# Side-chain changes in a minibinder to a Bradyrhizobium HD domain-containing protein

Target, an HD domain-containing protein from Bradyrhizobium: MTTPTIEDTINFIKAAHAGQVDKGGVEYWKHPVSVMHRLGSDASDESKLVALLHDVIEDTEYTAEDLLRLGYPRSVVASVERLTKPKGVTYLDCIEAIAASGDRMAIAVKRADNQDNLDPDRLSRLPPEKRTGDDKYRRSIEILTAALSGAAGEE

Starting minibinder: MADRIHKKKMEKAKEYYEEEKKKYLGKDFNEEEIEEIIKEKDEQMKLLKVPIEMFVKAGVNDEKEIEKIMDRIYRQLVKRIFRQAKARK

Here is the predicted structure of the unmutated complex.
Amino acid sequence: MTTPTIEDTINFIKAAHAGQVDKGGVEYWKHPVSVMHRLGSDASDESKLVALLHDVIEDTEYTAEDLLRLGYPRSVVASVERLTKPKGVTYLDCIEAIAASGDRMAIAVKRADNQDNLDPDRLSRLPPEKRTGDDKYRRSIEILTAALSGAAGEE
Amino acid sequence: MADRIHKKKMEKAKEYYEEEKKKYLGKDFNEEEIEEIIKEKDEQMKLLKVPIEMFVKAGVNDEKEIEKIMDRIYRQLVKRIFRQAKARK
Repeated sequence: MTTPTIEDTINFIKAAHAGQVDKGGVEYWKHPVSVMHRLGSDASDESKLVALLHDVIEDTEYTAEDLLRLGYPRSVVASVERLTKPKGVTYLDCIEAIAASGDRMAIAVKRADNQDNLDPDRLSRLPPEKRTGDDKYRRSIEILTAALSGAAGEE
Repeated sequence: MADRIHKKKMEKAKEYYEEEKKKYLGKDFNEEEIEEIIKEKDEQMKLLKVPIEMFVKAGVNDEKEIEKIMDRIYRQLVKRIFRQAKARK
């Protein structure tokens, strides 16, 4: 059994997110690809897979068990699960839980996710009434950046 | 193996589709709107051969096991398609 490649995973998310669009009407699978690119060229392959898959459990019909059966490592699937928002949890509570987890892949991917949500090109495609000030995204980036800098779960 | 499973699931999806459309036809959608939803479903379903191929490559060698997973996926996707179409109204 071999781990799916980056290319395999891009093809997978095109299928898994098929028919889904973002608020600006752009095909949804493009967002995880953009998130992967924001991690930087020195990011590990596992971190790139986490970025590509980070909304699969939340937004599609696939489960963590399905991802394991597709051949993804347990570390990758665990990070994707951590990135999946539980019911009844506010956005910022979810961010704080990720930041406190010590899971550097999940923290880095969630920070890149928030950066992508604030991307000027993406915001420019939103109708004016949907361009709400996204203070929660800016706060999330601050929290997650601090977690990466202090990573050791400082007391 | 992937081709055979995919074709079988596409045929089975017709049953899921007929079940689901009963909930919406004449309430949320007319027949013409239902036909447009069918076109969207067909386009999305064509891509599901990809995960089937990936299960095979990952060493899930039991066709019945892959079929069970994909039955759930196809059924749930049919439900999502109608929910999304209703949300757009």

Every structure and effect reported here was computed, not measured.

1. In this binder, P51→E with M54→F greatly reduced predicted binding. E51 kept the proline's contacts with target F12 and Y62 and hydrogen-bonded to the latter, while F54 added target D8 and L70 to the methionine's partners. Despite these gains, a carboxylate or a rigid ring may have suited this largely nonpolar patch poorly.

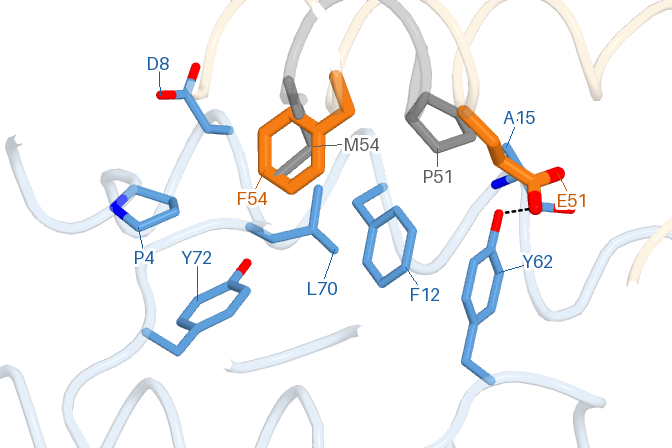
M54→F and P51→E near target P4, F12, Y62 and L70, with old side chains in gray, new ones in orange and target residues in blue. Dashes in these pictures mark polar contacts in a single prediction; some don't hold up in repeat predictions, and the text doesn't count them.

2. The design carrying P51→V, I69→H and R80→Y was predicted to be a much impaired binder. Binder R80 had hydrogen-bonded to the backbone of target A16 and A18 and paired with target E61; tyrosine kept only the packing against target Q20. Positions 51 and 69 retained their partners, making the lost arginine a plausible cause.

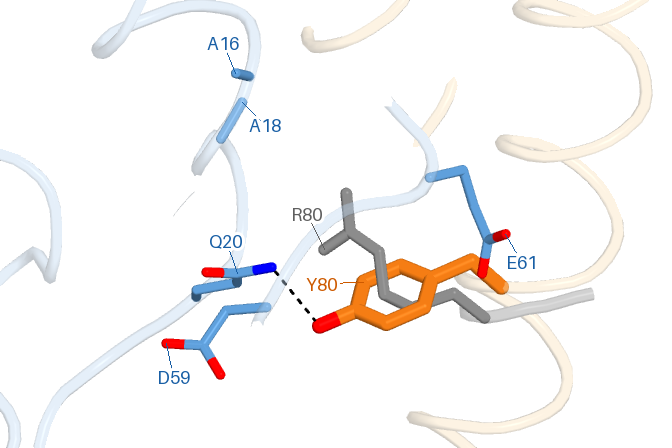
R80→Y with target A16, A18, Q20 and E61.

3. With Q44→I, I69→L and Q76→Y, the binder was expected to perform like the parent sequence. I44 still rested on target A18, and L69 stayed marginal. Y76 gained a hydrogen bond to the backbone of target D59, perhaps offset by the loss of binder R80's salt bridge to target E61.

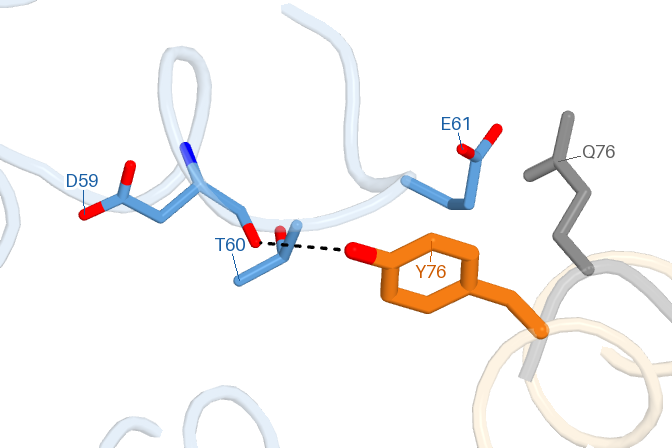
Q76→Y with target D59, T60 and E61.

4. A58→K with E65→K reduced predicted binding. K58 reached beyond target L70 to M1 and G71. On the binder's third helix, however, K65 replaced a salt bridge to target R69 with a nearby like charge, and repulsion probably contributed.

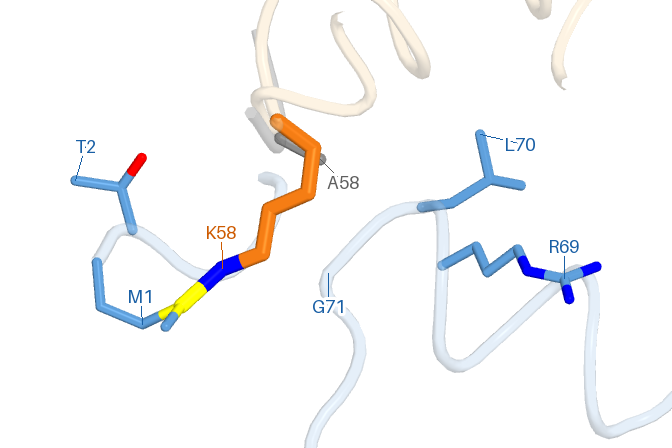
A58→K with target M1, R69, L70 and G71.

5. For L47→F, I69→Y and R80→K, the prediction was a severely impaired binder. F47 still lay on target A15, and Y69 gained a hydrogen bond to target E65 and packing against target R69. K80 only grazed target A16, suggesting that positive charge alone could not replace arginine's longer reach and multiple hydrogen-bond donors.

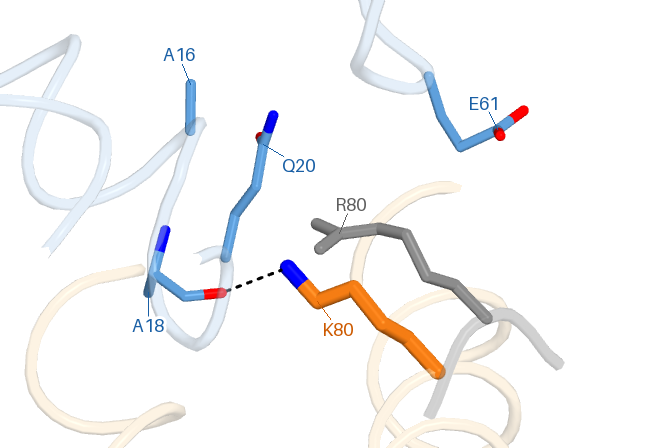
R80→K with target A16, A18, Q20 and E61.

6. Given L25→I and E53→I, the binder was predicted to outperform the parent sequence, and both changes were carried forward. Neither position, one in a loop and one on the second helix, contacted the target steadily before or after. Binder R80 gained a hydrogen bond to the backbone of target D59, so any benefit was presumably indirect.

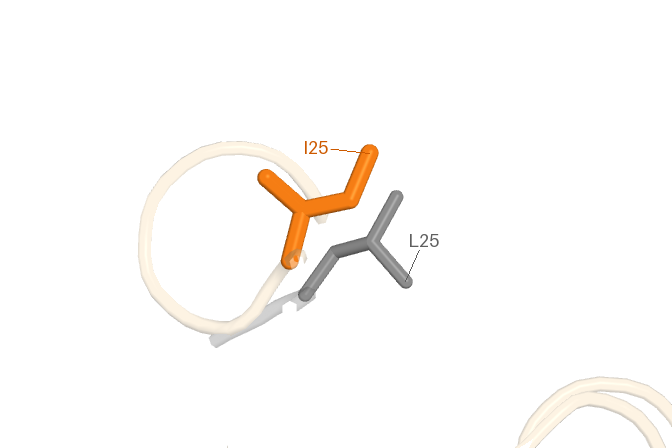
L25→I, with no target residue near enough to be drawn.

7. Together, M10→K, N30→S and K68→E lowered the modelled affinity. Neither the old nor the new side chains made lasting contact with the target. Binder R80 lost its new bond to target D59, but the contacts offered no direct explanation.

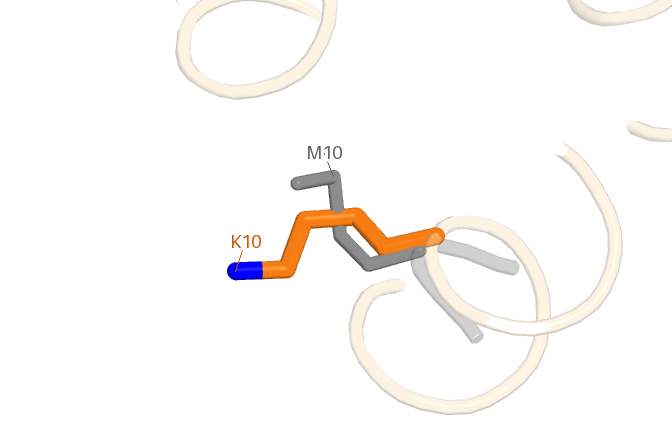
M10→K, with no target residue within drawing range.

8. The V50→I, P51→M and F55→W design was computed to be a far poorer binder. I50 stayed on target N11, M51 extended to target L70, and W55 added target D66 to R69 and L70. Binder R80 again lost its bond to target D59. The three larger side chains may have crowded a closely fitted face of the second helix.

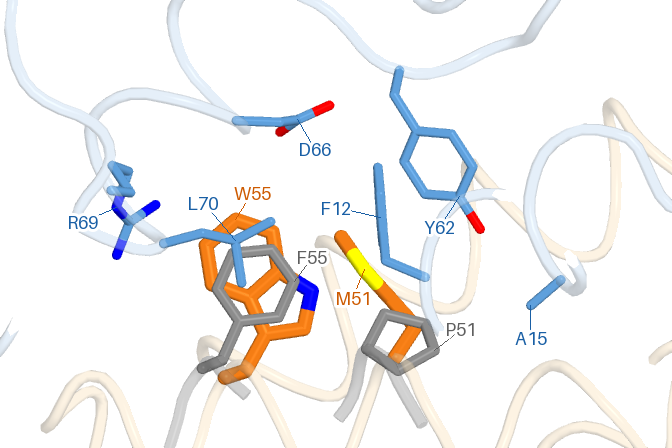
P51→M and F55→W with target F12, Y62, D66, R69 and L70.

9. With L48→F, P51→M and M54→I, the binder was expected to fall far short of the parent sequence. Binder P51 had packed against target F12 and Y62, and M54 against target P4 and F12, while L48 only brushed Y62. The new complex could not be modelled reliably, so its contacts were unknown.

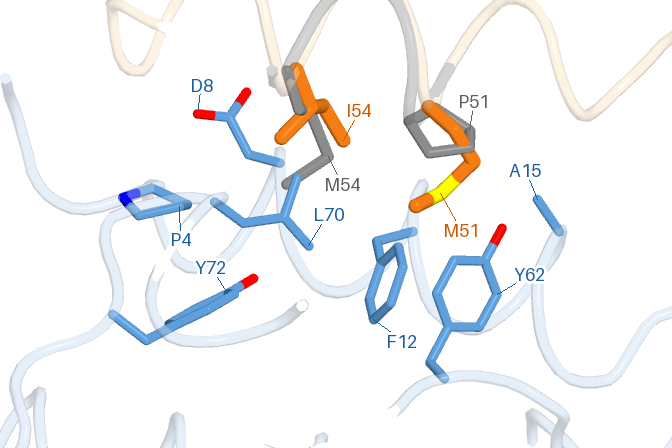
M54→I and P51→M with target P4, F12 and Y62.

10. M70→Y, I73→H and Q76→K sharply weakened predicted binding. Y70 remained peripheral, H73 still met target E61 and Y62, and K76 touched E61 without forming a salt bridge. Binder R72 and R80 both lost polar contacts with target E61, and R80 also released the backbone of target A16, suggesting a disturbed fit along the third helix.

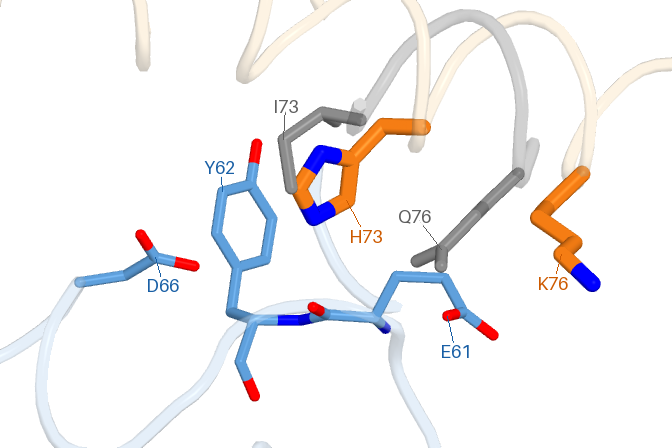
I73→H and Q76→K with target E61, Y62 and D66.

11. The design bearing I38→K, K68→E and Q76→S was predicted to be an improved binder and became the parent sequence. Only position 76 touched the target steadily, with serine packing on E61 as glutamine had. Binder L48 and P51 gained contact with target A15, and M54 with target D8, while a few others lapsed, including binder R72's hydrogen bond to target E61. The smaller serine may have let the helices settle differently, but its effect was not isolated.

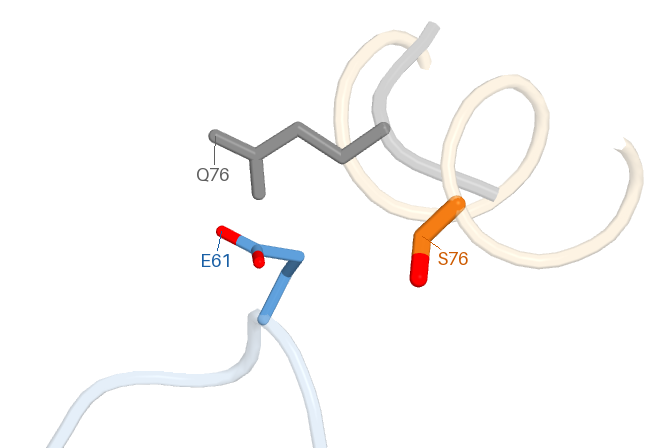
Q76→S with target E61.

12. With L77→H, Q84→D and R88→N, the binder underperformed the parent sequence in the prediction. H77 kept the leucine's contact with target A18, D84 stayed at the fringe, and position 88 remained unengaged. A polar ring may have suited the alanine less well, and the added negative charge may have been unfavorable against this acidic surface.

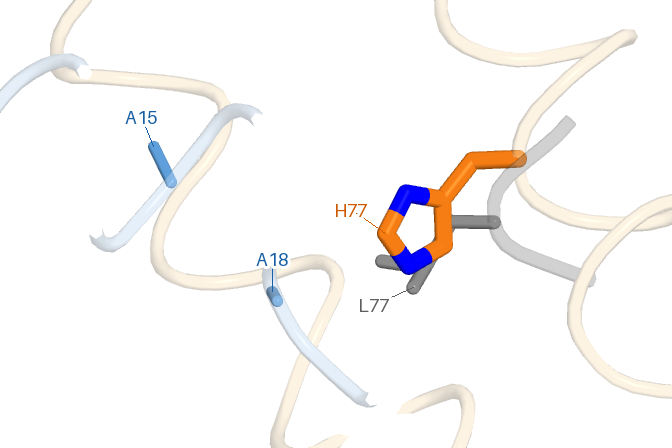
L77→H with target A15 and A18.

13. In this binder, I53→E with K57→R left predicted binding essentially unchanged. R57 formed a salt bridge with target D8, which lysine had only grazed, and position 53 still lacked a steady partner. The bridge may have been worth little, or restoring the glutamate may have cancelled it.

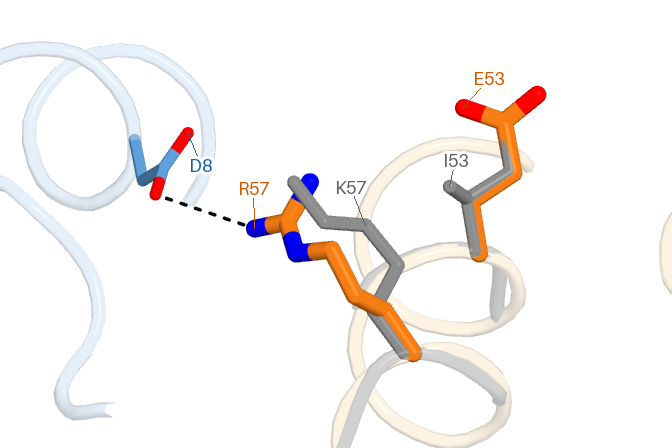
K57→R and I53→E with target D8.

14. For Q44→F, L47→Y and R80→S, the computed verdict was a greatly impaired binder. The two rings kept their predecessors' partners, target A18 and G19 for position 44 and A15 for position 47. The short serine lost all of R80's hydrogen bonds and packing along target A16 to Q20, probably the main cost.

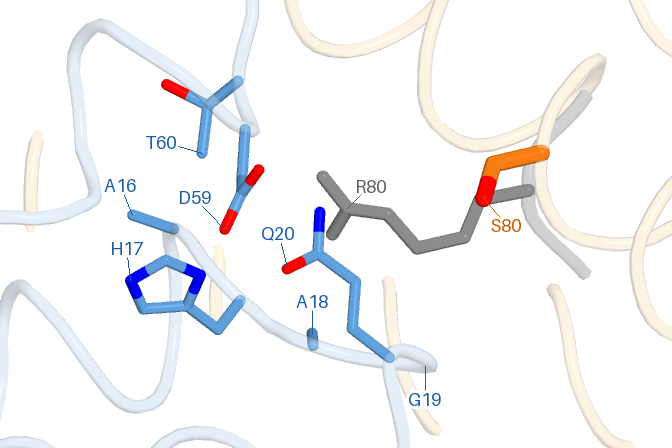
R80→S with target residues A16 to Q20.

15. With L48→M, A58→G and R80→K, the binder was predicted to trail the parent sequence. M48 stayed on target A15, but G58 lacked the methyl group that had rested on target L70. K80 hydrogen-bonded to the backbone of target D59 in place of A16 and A18, again failing to reproduce the arginine's contacts.

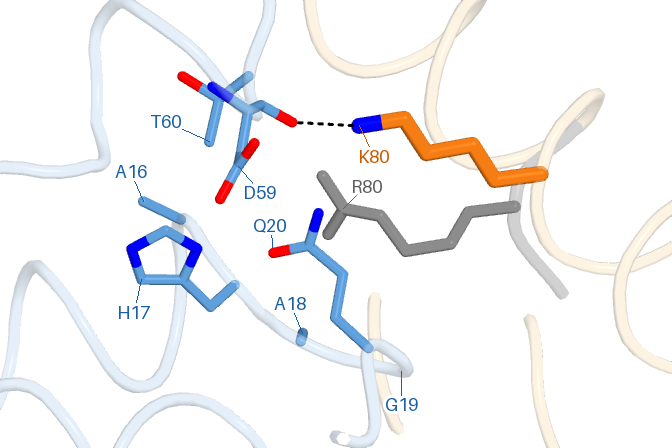
R80→K with target residues A16 to Q20 and D59.

16. P51→A with V60→I reduced the expected affinity. I60 packed on target R69 as valine had. A51 kept target F12 but lost A15, and binder L48 and R80 also shed packing contacts. Since smaller and larger replacements alike appeared in poorer designs, proline's particular shape probably mattered.

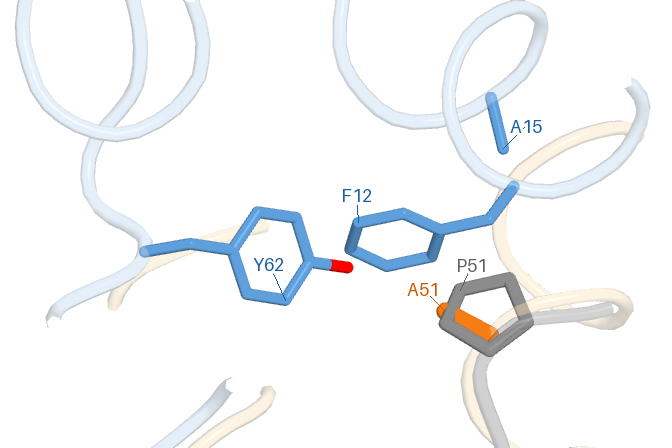
P51→A with target F12, A15 and Y62.

17. The M70→L and L77→M design was predicted to be a much weaker binder. Position 70 still only skimmed target Y62, while M77 lost the leucine's hold on target A18. Binder L48 and P51 lost target A15, and M54 lost target D8. These seemingly conservative changes may have altered how the binder's helices packed together.

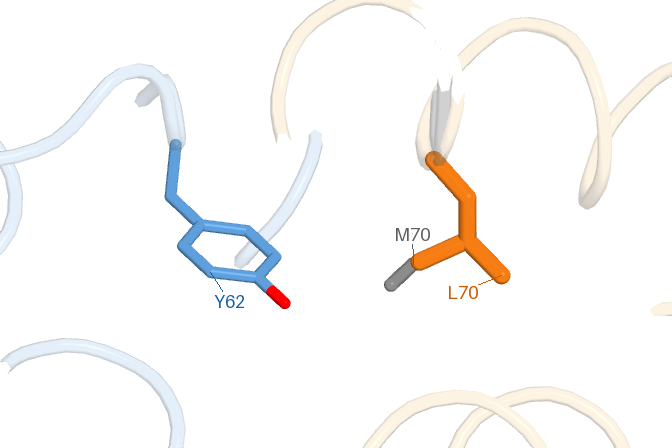
M70→L with target Y62.

The best design overall was design 11, which carried L25→I, I38→K, E53→I, K68→E and Q76→S. It was predicted to bind far better than the starting sequence, with a confidently modelled interface.

Final minibinder: MADRIHKKKMEKAKEYYEEEKKKYIGKDFNEEEIEEIKKEKDEQMKLLKVPIIMFVKAGVNDEKEIEEIMDRIYRSLVKRIFRQAKARK

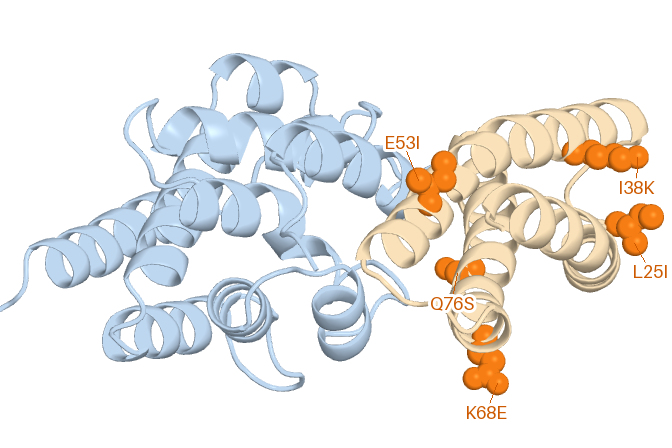
The final complex, with the target in pale blue, the binder in pale orange and side chains that differ from the start as orange spheres.

Because changes always came in groups, the preferences of single positions remained inferences. The predictions favored a snug nonpolar face on the binder's second helix: leucines at 47 and 48 on target A15, valine at 50 on N11, proline at 51 on F12 and A15, methionine at 54 on P4, D8 and F12, and phenylalanine at 55 with alanine at 58 on L70. On the third helix, they favored arginine at 80 to bond with the backbone of target A16 and A18, glutamate at 65 opposite target R69, and arginine at 72 opposite target D66, although that arginine was never varied. Aliphatic I73 and L77 covered target Y62 and A18, and a small serine at 76 suited the spot beside target E61.

The predictions disfavored replacing binder P51 or R80, crowding the nonpolar face, and placing a positive charge against target R69. Extra contacts alone were no guide to improvement, and four of the five retained changes lay at positions with no steady contact with the target.